A minibinder against a Streptomyces amidohydrolase family protein

The surface covered by this binder was made of several strands, their neighboring loops and a short stretch of helix, and it offered a mixture of hydrophobic side chains, charged groups and accessible backbone. It belonged to an amidohydrolase family protein from Streptomyces, of which the sequence used may be a single domain. All structures and binding effects described here were predicted by computation, and none was measured.

Target sequence: MQPTRQVIRADRAFDGVRPLPGGLTVFVEDGRITGTEPGRAPAPEGWQVRDFPGATLLPGLVDMHCHLGADSHDGALERMATDEAARLEEVIDDSLGRQLAAGVTTVRALGDRDWTVVRRRDRARSTGTAGPPSPTIVAVGPPITTPDGHCAFMGGAARGERELRAAVRERAERGVDVVKVACRSPCTRTPSRPSNRPWTRAPTASSTAPASPPRAW

Starting minibinder, 66 residues: QILEFGPGIMVVKLDPKKKRQTFPIILSNKERTLVLETNDEGIIIKIEIYDKDGKLLASMSFDDAN

Backbone model:
């Protein structure tokens, strides 16, 4: 359980664009960054102070393309299609825990069987700092795809313009963060307009790489 | 070496004697390696991500002009 108000300070930092050799003070309220100050700023009265002398603050990693319902082992996509709902929830929780422990603080889940990821995101939002720490979840719901598409097992099949419009409206009504429409390609692929520049540009804090980080094309 | 993470941040302890330091991570459902390179003053000048086979997946460099 995390405190509702805290300050995190370190002697060095990288803000996503530039190194900050004087360090950084990060103000956190209700599990969210509400401010930063260069250097070692004093904490407001009553806030918990967490000092990390000799350490470096970095933006948390952002995973732009993951399937939380798929573990990291061979056959994971087949298991995601066939697992019972309770097992799928366990896989999602395990995925979130392993990513957080590795420094991933935001995930964009581009697959979601039967709205399970959306429900998990909503549970985390309603629980807040009273719940276990977790990456922030950017959810899309089941990808919208043709009925014979590879991702159709997730529950997002739509045929024709009328059903497509209804599927988009449903995702808006359920409050997804982004709508994913899958083509005939594998469902782990997200079509996008890739940057022509190599990924040599520094991302901002908690910002994602361009919408299409280089896949192993 | 990763000491802490919060909302959108992580805290790492870098060895000042090493110019290139590696950290196991998981991205895109796969095990990856995060590499941080530092200059002689301990300032991060490059961030890289590799797959389990050592293939470079992403790279970001910084210099004094930035």
């Amino acid at each position: 359980m995390q405190p509702t108000r805290q300050v995190i300070r370190a002697d060095r930092a990288f803000d996503g664009v530039r190194p900050l050799p004087g360090g950084l003070t990060v103000f956190v309220e209700d599990g969210r960054i509400t401010g930063t100050e260069p250097g070692r700023a004093p904490a407001p009265e009553g806030w918990q102070v967490r000092d990390f002398p000799g350490a470096t603050l970095l933006p948390g990693l952002v995973d732009m393309h993951c399937h939380l319902g798929a573990d990291s082992h061979d056959g994971a996509l087949e298991r995601m299609a066939t697992d019972e709902a309770a097992r799928l929830e366990e896989v999602i929780d395990d995925s979130l825990g392993r990513q957080l422990a590795a420094g991933v603080t935001t995930v964009r889940a581009l697959g979601d069987r039967d709205w399970t990821v959306v429900r998990r995101r909503d549970r985390a939002r309603s629980t807040g700092t009273a719940g276990p720490p977790s990456p922030t979840i950017v959810a899309v719901g089941p990808p919208i795809t043709t009925p014979d598409g590879h991702c159709a097992f997730m529950g997002g099949a739509a045929r024709g313009e009328r059903e497509l419009r209804a599927a988009v409206r449903e995702r808006a009504e359920r409050g997804v963060d982004v709508v994913k429409v899958a083509c005939r390609s594998p469902c782990t692929r997200t079509p996008s307009r890739p940057s022509n520049r190599p990924w040599t540009r520094a991302p901002t804090a908690s910002s994602t790489a361009p919408a299409s980080p280089p896949r192993a094309w | 070496q990763i000491l802490e993470f919060g909302p959108g941040i992580m805290v790492v302890k870098l060895d000042p004697k090493k110019k290139r330091q590696t950290f196991p991570i998981i991205l895109s459902n796969k095990e990856r390696t995060l590499v941080l390179e530092t200059n002689d003053e301990g300032i991060i000048i490059k961030i890289e991500i590799y797959d389990k086979d050592g293939k470079l997946l992403a790279s970001m460099s910084f210099d004094d002009a930035n």

Each mutant carried a pair of substitutions in the binder, made on the best design so far, and these were kept only if it ranked higher.

The first mutant combined Pro7Asp and Ser61Leu. Pro7 sat in a loop against the target's Val28, Gly31 and Arg32, while Ser61 had no stable partner. The pair was predicted to be affinity-reducing. No reliable binding arrangement emerged, so I can only suspect that a charge suited the proline's site poorly.

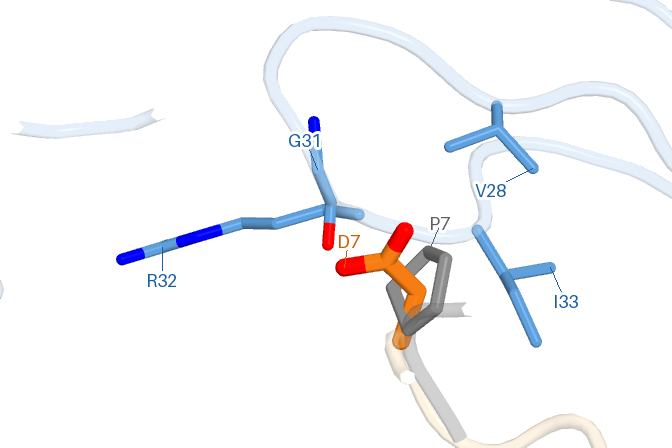
Pro7Asp, with the old side chain in gray, the new one in orange, and target Val28, Gly31, Arg32 and Ile33 in blue. Dashes in these pictures mark polar contacts in a single prediction; the text goes by what most predictions agree on, which may be fewer bonds.

Ser28Trp came with Ser59Met. Loop residue Ser28 hydrogen-bonded through its backbone to target Asp63 and also bonded to the backbone of target His65; Ser59 made no lasting contact. The predicted outcome was no change in affinity. Tryptophan kept the Asp63 bond and exchanged the other for packing against target His65 and Trp217, perhaps an even trade.

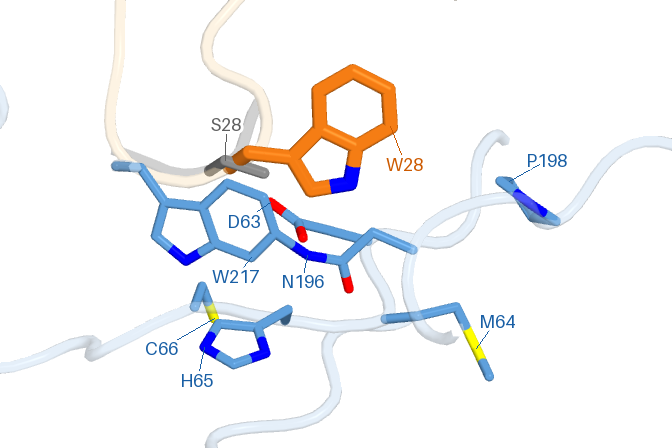
Ser28Trp beside target Asp63, His65, Trp217 and their neighbors.

Lys13Ser and Glu41Asp altered two loops. Lys13 bonded to the backbone of target Pro53 and lay against Gly54, and the Glu41 backbone bonded to target Arg12. Modelled affinity was retained. Serine lost both lysine contacts, suggesting they mattered little, while aspartate kept the Arg12 bond, as one might expect of a main-chain interaction.

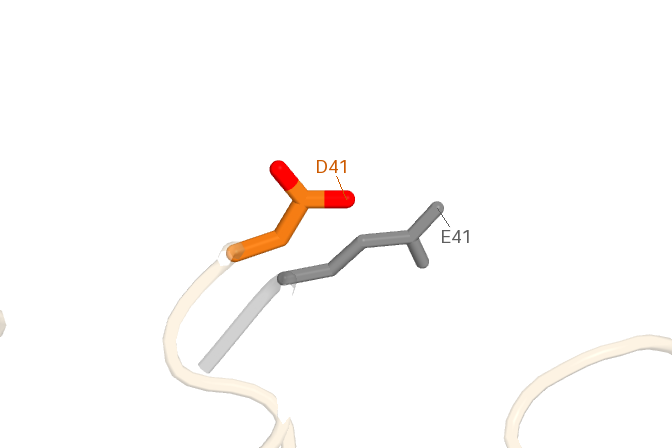
Glu41Asp, with no target residue near enough to be drawn.

Glu4Ala and Asn29Gly each trimmed a side chain. Glu4, on the first strand, lay against target Phe52 and formed a salt bridge with Arg50; Asn29 bonded to the backbone of target His67 and Ala70. The pair was computed to be affinity-neutral. Alanine still reached Phe52, and glycine only grazed target Ser72. The polar contacts seemed dispensable, although new packing by binder Ile2, Leu3 and Ile9 may have compensated.

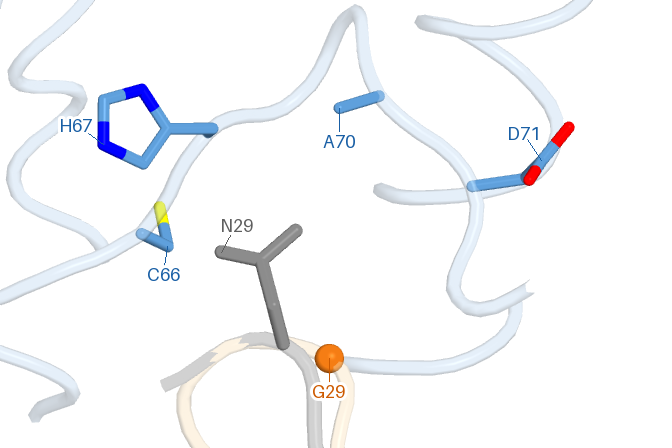
Asn29Gly beside target Cys66, His67, Ala70 and Asp71.

Met10Tyr was paired with Phe62Trp. Met10, on the second strand, shared a backbone hydrogen bond with target Leu58 and nestled among Leu58, Gly60 and Leu61, while Phe62 rested on target Phe14. The prediction was a loss of affinity, and the binder could not be placed with confidence. A rigid ring may have fitted badly where methionine could flex, though the tryptophan could also have been responsible.

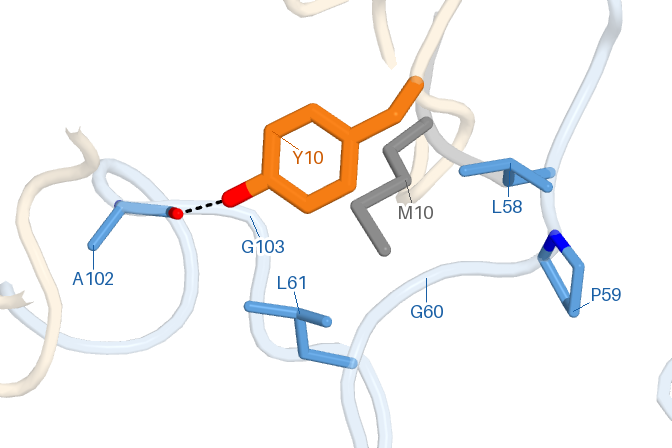
Met10Tyr among target Leu58, Pro59, Gly60, Leu61, Ala102 and Gly103.

Gly42Glu and Asn66Leu changed a loop glycine that brushed target Arg12 and the terminal residue, whose backbone bonded to target Arg18. Predicted affinity stayed level with the best design so far, still the starting sequence. Glu42 formed a salt bridge with Arg12 and Leu66 let go of the target, so gain and loss may have cancelled.

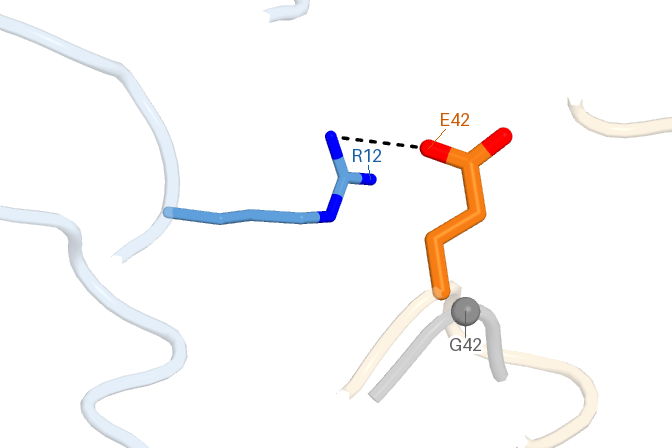
Gly42Glu beside target Arg12.

Glu4Trp and Ile43Gln replaced the glutamate facing target Arg50 and Phe52 and a loop isoleucine lying on target Pro19. The pair was predicted to be affinity-enhancing, and both were carried forward. Trp4 spread over target Ile8, Arg50 and Phe52, Gln43 stayed on Pro19, and binder Ile2 and Leu3 gained contacts. Broader nonpolar packing plausibly outweighed the lost salt bridge, but neither substitution was tested alone.

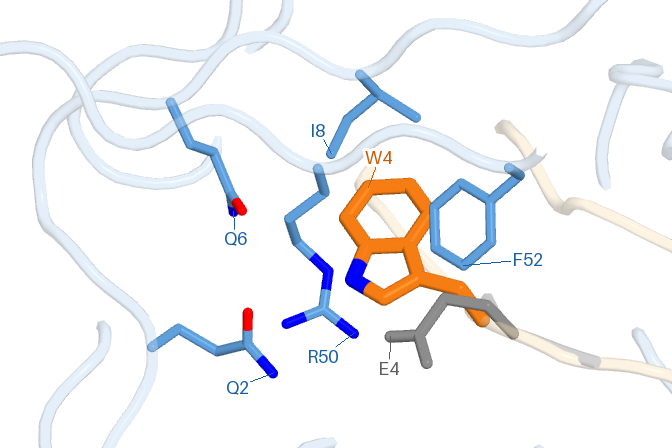
Glu4Trp near target Gln2, Gln6, Ile8, Arg50 and Phe52.

Ile25Asn and Ile47Phe were made on that background. Both isoleucines lay on strands, the first against target Leu61 and Ala102 and the second against target Phe14. The computed outcome was a loss of affinity. There was no dependable complex to inspect; a polar amide on a hydrophobic patch and crowding at Phe14 were both possible causes.

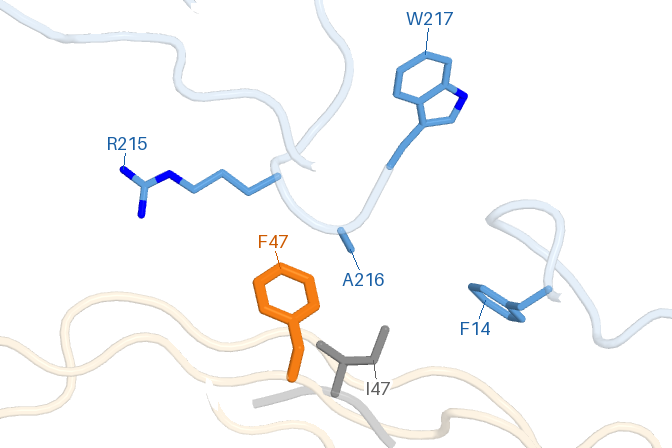
Ile47Phe near target Phe14, Arg215, Ala216 and Trp217.

Leu27Met and Gly42Asn changed a third-strand leucine resting on target Asp63 and the glycine near target Arg12. Affinity was predicted to hold steady. Methionine still met Asp63, asparagine only skimmed Arg12, and binder Ser28 and Asn29 added hydrogen bonds to target Gln99 and Ser95. One nonpolar side chain apparently stood in for the other.

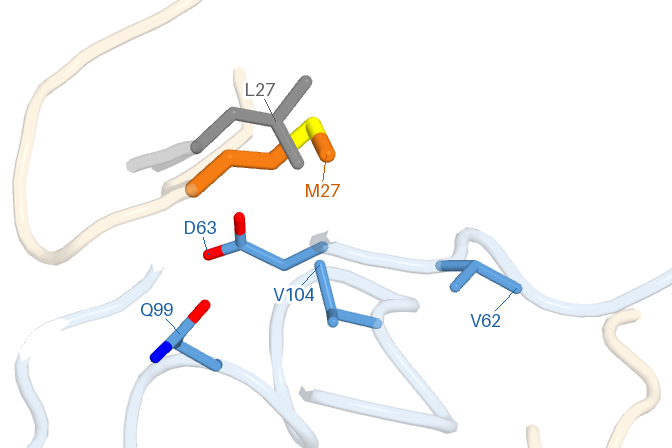
Leu27Met among target Val62, Asp63, Gln99 and Val104.

Ile9Leu accompanied Leu27Lys. Ile9 reached from the second strand to target Val26, Ile33 and Leu57, and Leu27 again started against Asp63. This pair was affinity-reducing in the prediction and gave no trustworthy placement. A nearby aspartate evidently did not guarantee a benefit from lysine, though the shape of the branched side chain at position 9 may equally have mattered.

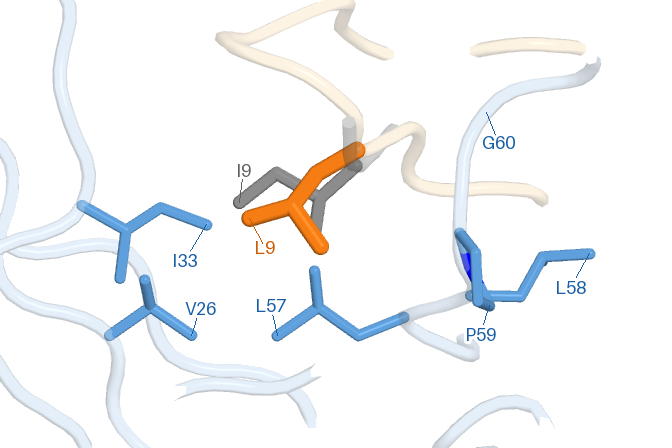
Ile9Leu among target Val26, Ile33, Leu57 and their neighbors.

Leu34Met and Phe62Ile replaced a fourth-strand leucine without a regular partner and the loop phenylalanine, which now touched target Phe14 and Val17. No change in affinity was predicted. Met34 reached target Leu61 and Ile62 kept the Phe14 contact, suggesting that position 62 did not need an aromatic ring.

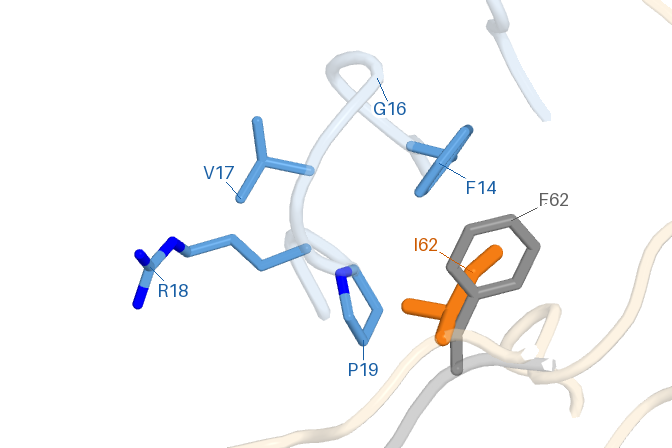
Phe62Ile beside target Phe14, Gly16, Val17, Arg18 and Pro19.

Val12Ile came with Phe62Glu. Val12 paired its backbone with target Thr56 and leaned on Leu58, while Phe62 lay on target Phe14 and Val17. Predicted affinity improved greatly over the best design so far, and both substitutions were kept. Ile12 made the same contacts as valine, whereas Glu62 gained a backbone hydrogen bond with target Val17 and a salt bridge with Arg18. That polar pairing seemed the likelier explanation, although the extra methyl group at position 12 may have contributed.

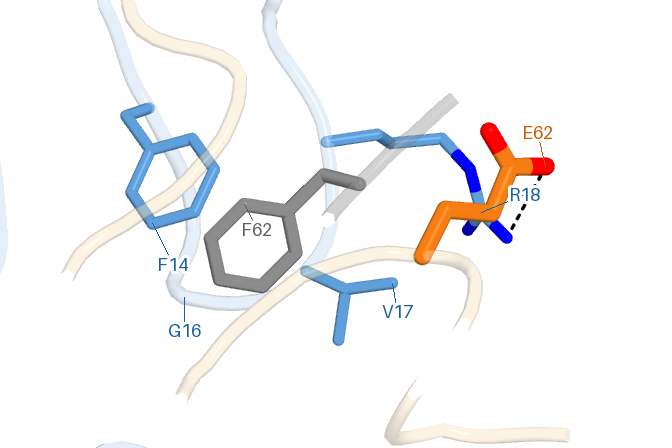
Phe62Glu beside target Phe14, Gly16, Val17 and Arg18.

Ser28Thr and Leu34Arg changed the serine bonded to target Asp63 and His65 and a leucine that had by now settled against target Leu61. The pair was modelled as affinity-neutral. The binder shifted, bringing Thr28 against target Asp71 and Ser72, while Arg34 remained on Leu61. Binder Lys30 took over the bonds to Asp63 and His65, which probably cushioned the change.

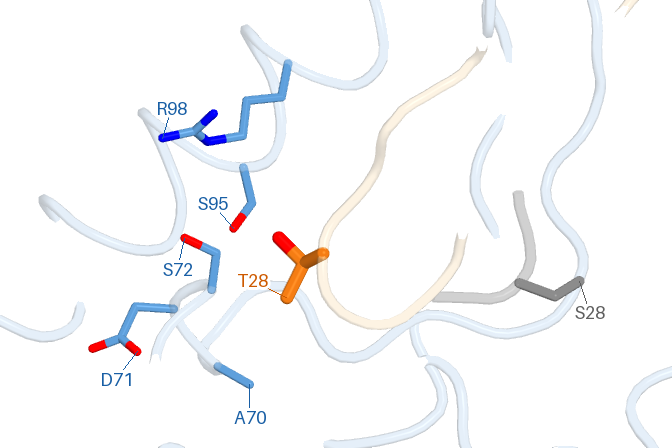
Ser28Thr near target Ala70, Asp71, Ser72, Ser95 and Arg98, with the old binder superimposed on the new pose.

Pro7Met and Ile12His replaced the proline against target Val28, Gly31 and Arg32 and the isoleucine at target Thr56 and Leu58. The predicted outcome was weaker binding. His12 preserved its position's contacts, but Met7 only brushed target Gly31 and Ile33, and the binder moved, taking Trp4 away from its partners. Both mutants lacking Pro7 had fared poorly, hinting that its ring helped shape the loop.

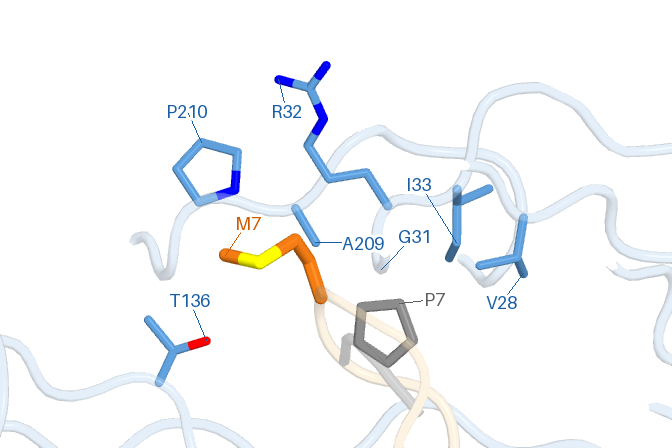
Pro7Met near target Val28, Gly31, Arg32, Ile33 and surrounding residues.

Arg32Ser and Met60Arg involved two strand positions. Binder Arg32 had no persistent contact, and Met60 lay against target Gly16. Computed affinity fell below that of the best design so far. Arg60 bonded to the Gly16 backbone, but binder Met10 and Ile45 lost their packing on target Pro59 and Pro19, respectively. The new bond may have been too little compensation.

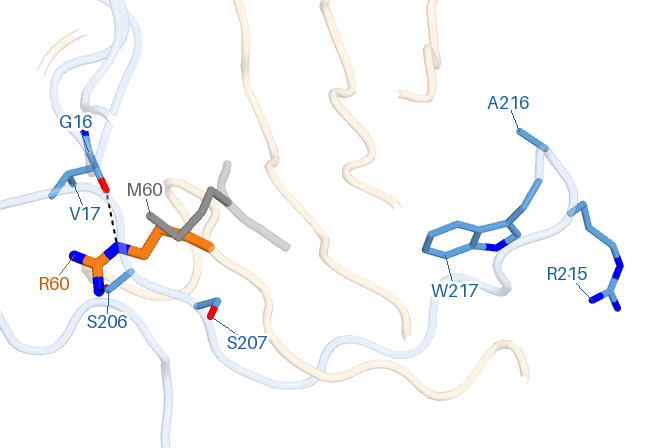
Met60Arg near target Gly16, Val17, Ser206, Ser207 and surrounding residues.

Trp4Gly and Ile12Val removed the ring covering target Ile8, Arg50 and Phe52 and restored valine opposite target Thr56 and Leu58. Together they were predicted to be affinity-neutral. Gly4 found no stable partner and Val12 kept the existing contacts. As the binder shifted, its Met10 gained target Leu61 and its Ile44 and Ile47 gained Leu58, possibly offsetting the missing tryptophan.

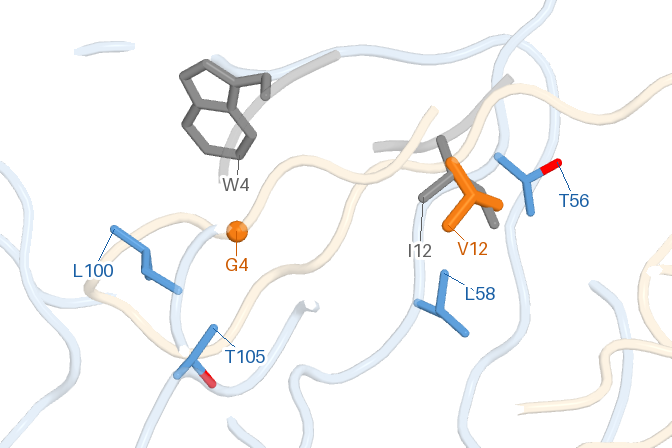
Trp4Gly and Ile12Val with target Thr56, Leu58, Leu100 and Thr105, the old binder overlaid on the new pose.

Ile25Glu was paired with Ala58Gln. Ile25 touched Ala102 in the target's helix, and binder Ala58 had no steady partner. A loss of affinity was predicted. Glu25 made only glancing contact with target Leu61, Ala102 and Val104, nearby binder Leu27 and Asn29 lost interactions, and Gln58 remained unengaged. As with asparagine earlier, a polar group probably suited this nonpolar patch badly.

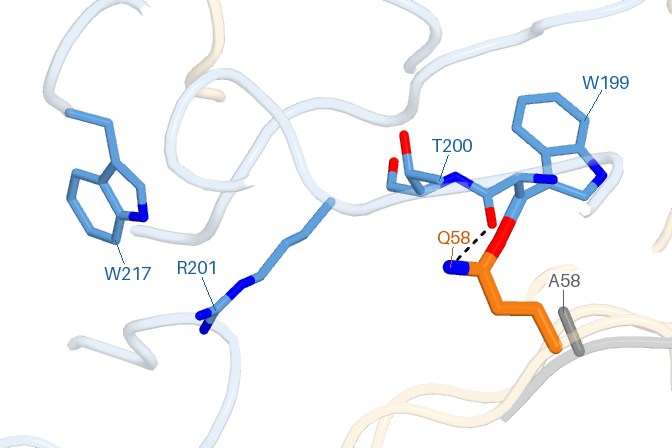
Ala58Gln near target Trp199, Thr200, Arg201 and Trp217.

Trp4Gly was also combined with Glu31Pro. Trp4 again started on target Ile8, Arg50 and Phe52, while Glu31, on the fourth strand, made no consistent contact. Modelled affinity improved over the best design so far, and both were kept. The binder repositioned so that its Gly4 and Ile2 formed backbone hydrogen bonds with target Val62 and Met64, and its Leu3 and Phe5 met target Leu61 and Phe14. Pro31 merely grazed target Ser72. The new backbone pairing probably helped, but glycine had not produced it alongside Ile12Val, so the credit belongs to the combination.

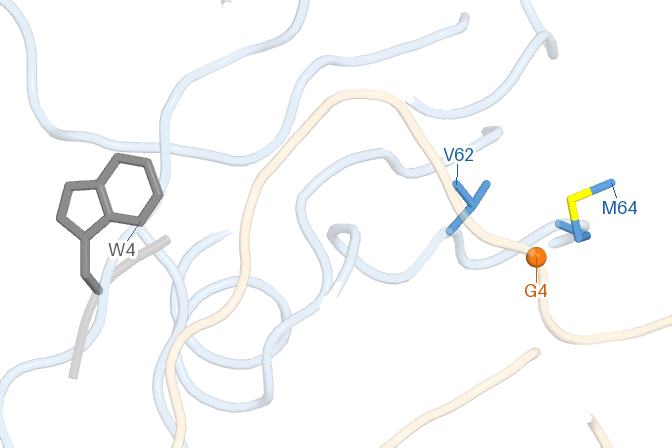
Trp4Gly beside target Val62 and Met64, with the old binder superimposed on the new pose.

That mutant was the best overall. It differed from the start by Glu4Gly, Val12Ile, Glu31Pro, Ile43Gln and Phe62Glu, was predicted to bind far better, and had a confidently modelled interface.

Final sequence: QILGFGPGIMVIKLDPKKKRQTFPIILSNKPRTLVLETNDEGQIIKIEIYDKDGKLLASMSEDDAN

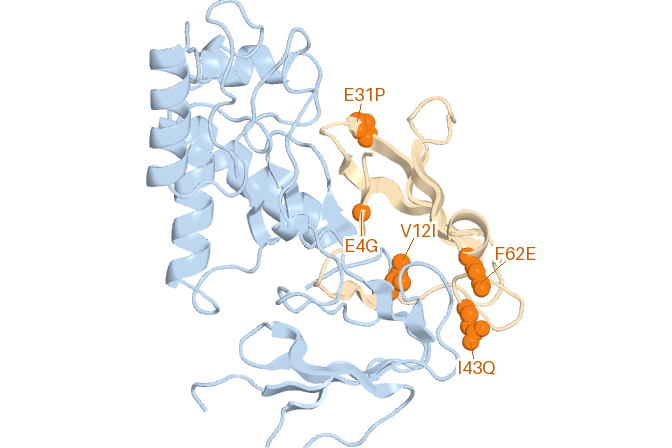
The final complex, with the target in pale blue, the binder in pale orange and the side chains that differ from the start as orange spheres.

Taken together, the predictions favored a binder that paired with this target's backbone. In the final model, binder Ile2, Gly4, Gly6, Gly8, Met10 and Ile12 hydrogen-bonded along the target's main chain between Thr56 and Met64. Position 4 depended on context, with tryptophan suiting one arrangement and glycine, accompanied by Pro31, the best one. Hydrophobic side chains supported this pairing: binder Phe5, Ile44 and Ile47 on target Phe14, Ile9 on target Val26 and Ile33, Met10 on target Leu58 and Leu61, and Ile25 on target Ala102.

In the binder's loops, the favored design used polar contacts, with glutamate at position 62 facing target Arg18, Ser28 and Asn29 along the target loop around His65 and His67, and the backbone at positions 41 and 42 meeting target Arg12. Binder positions 13, 28, 29, 34, 41 and 42 tolerated the changes tried. Because substitutions came in pairs, the cautions are inferences, but the predictions argued against replacing Pro7 or Ile9, putting an aromatic ring at position 10, making position 25 polar, or placing a positive charge at position 27 or 60.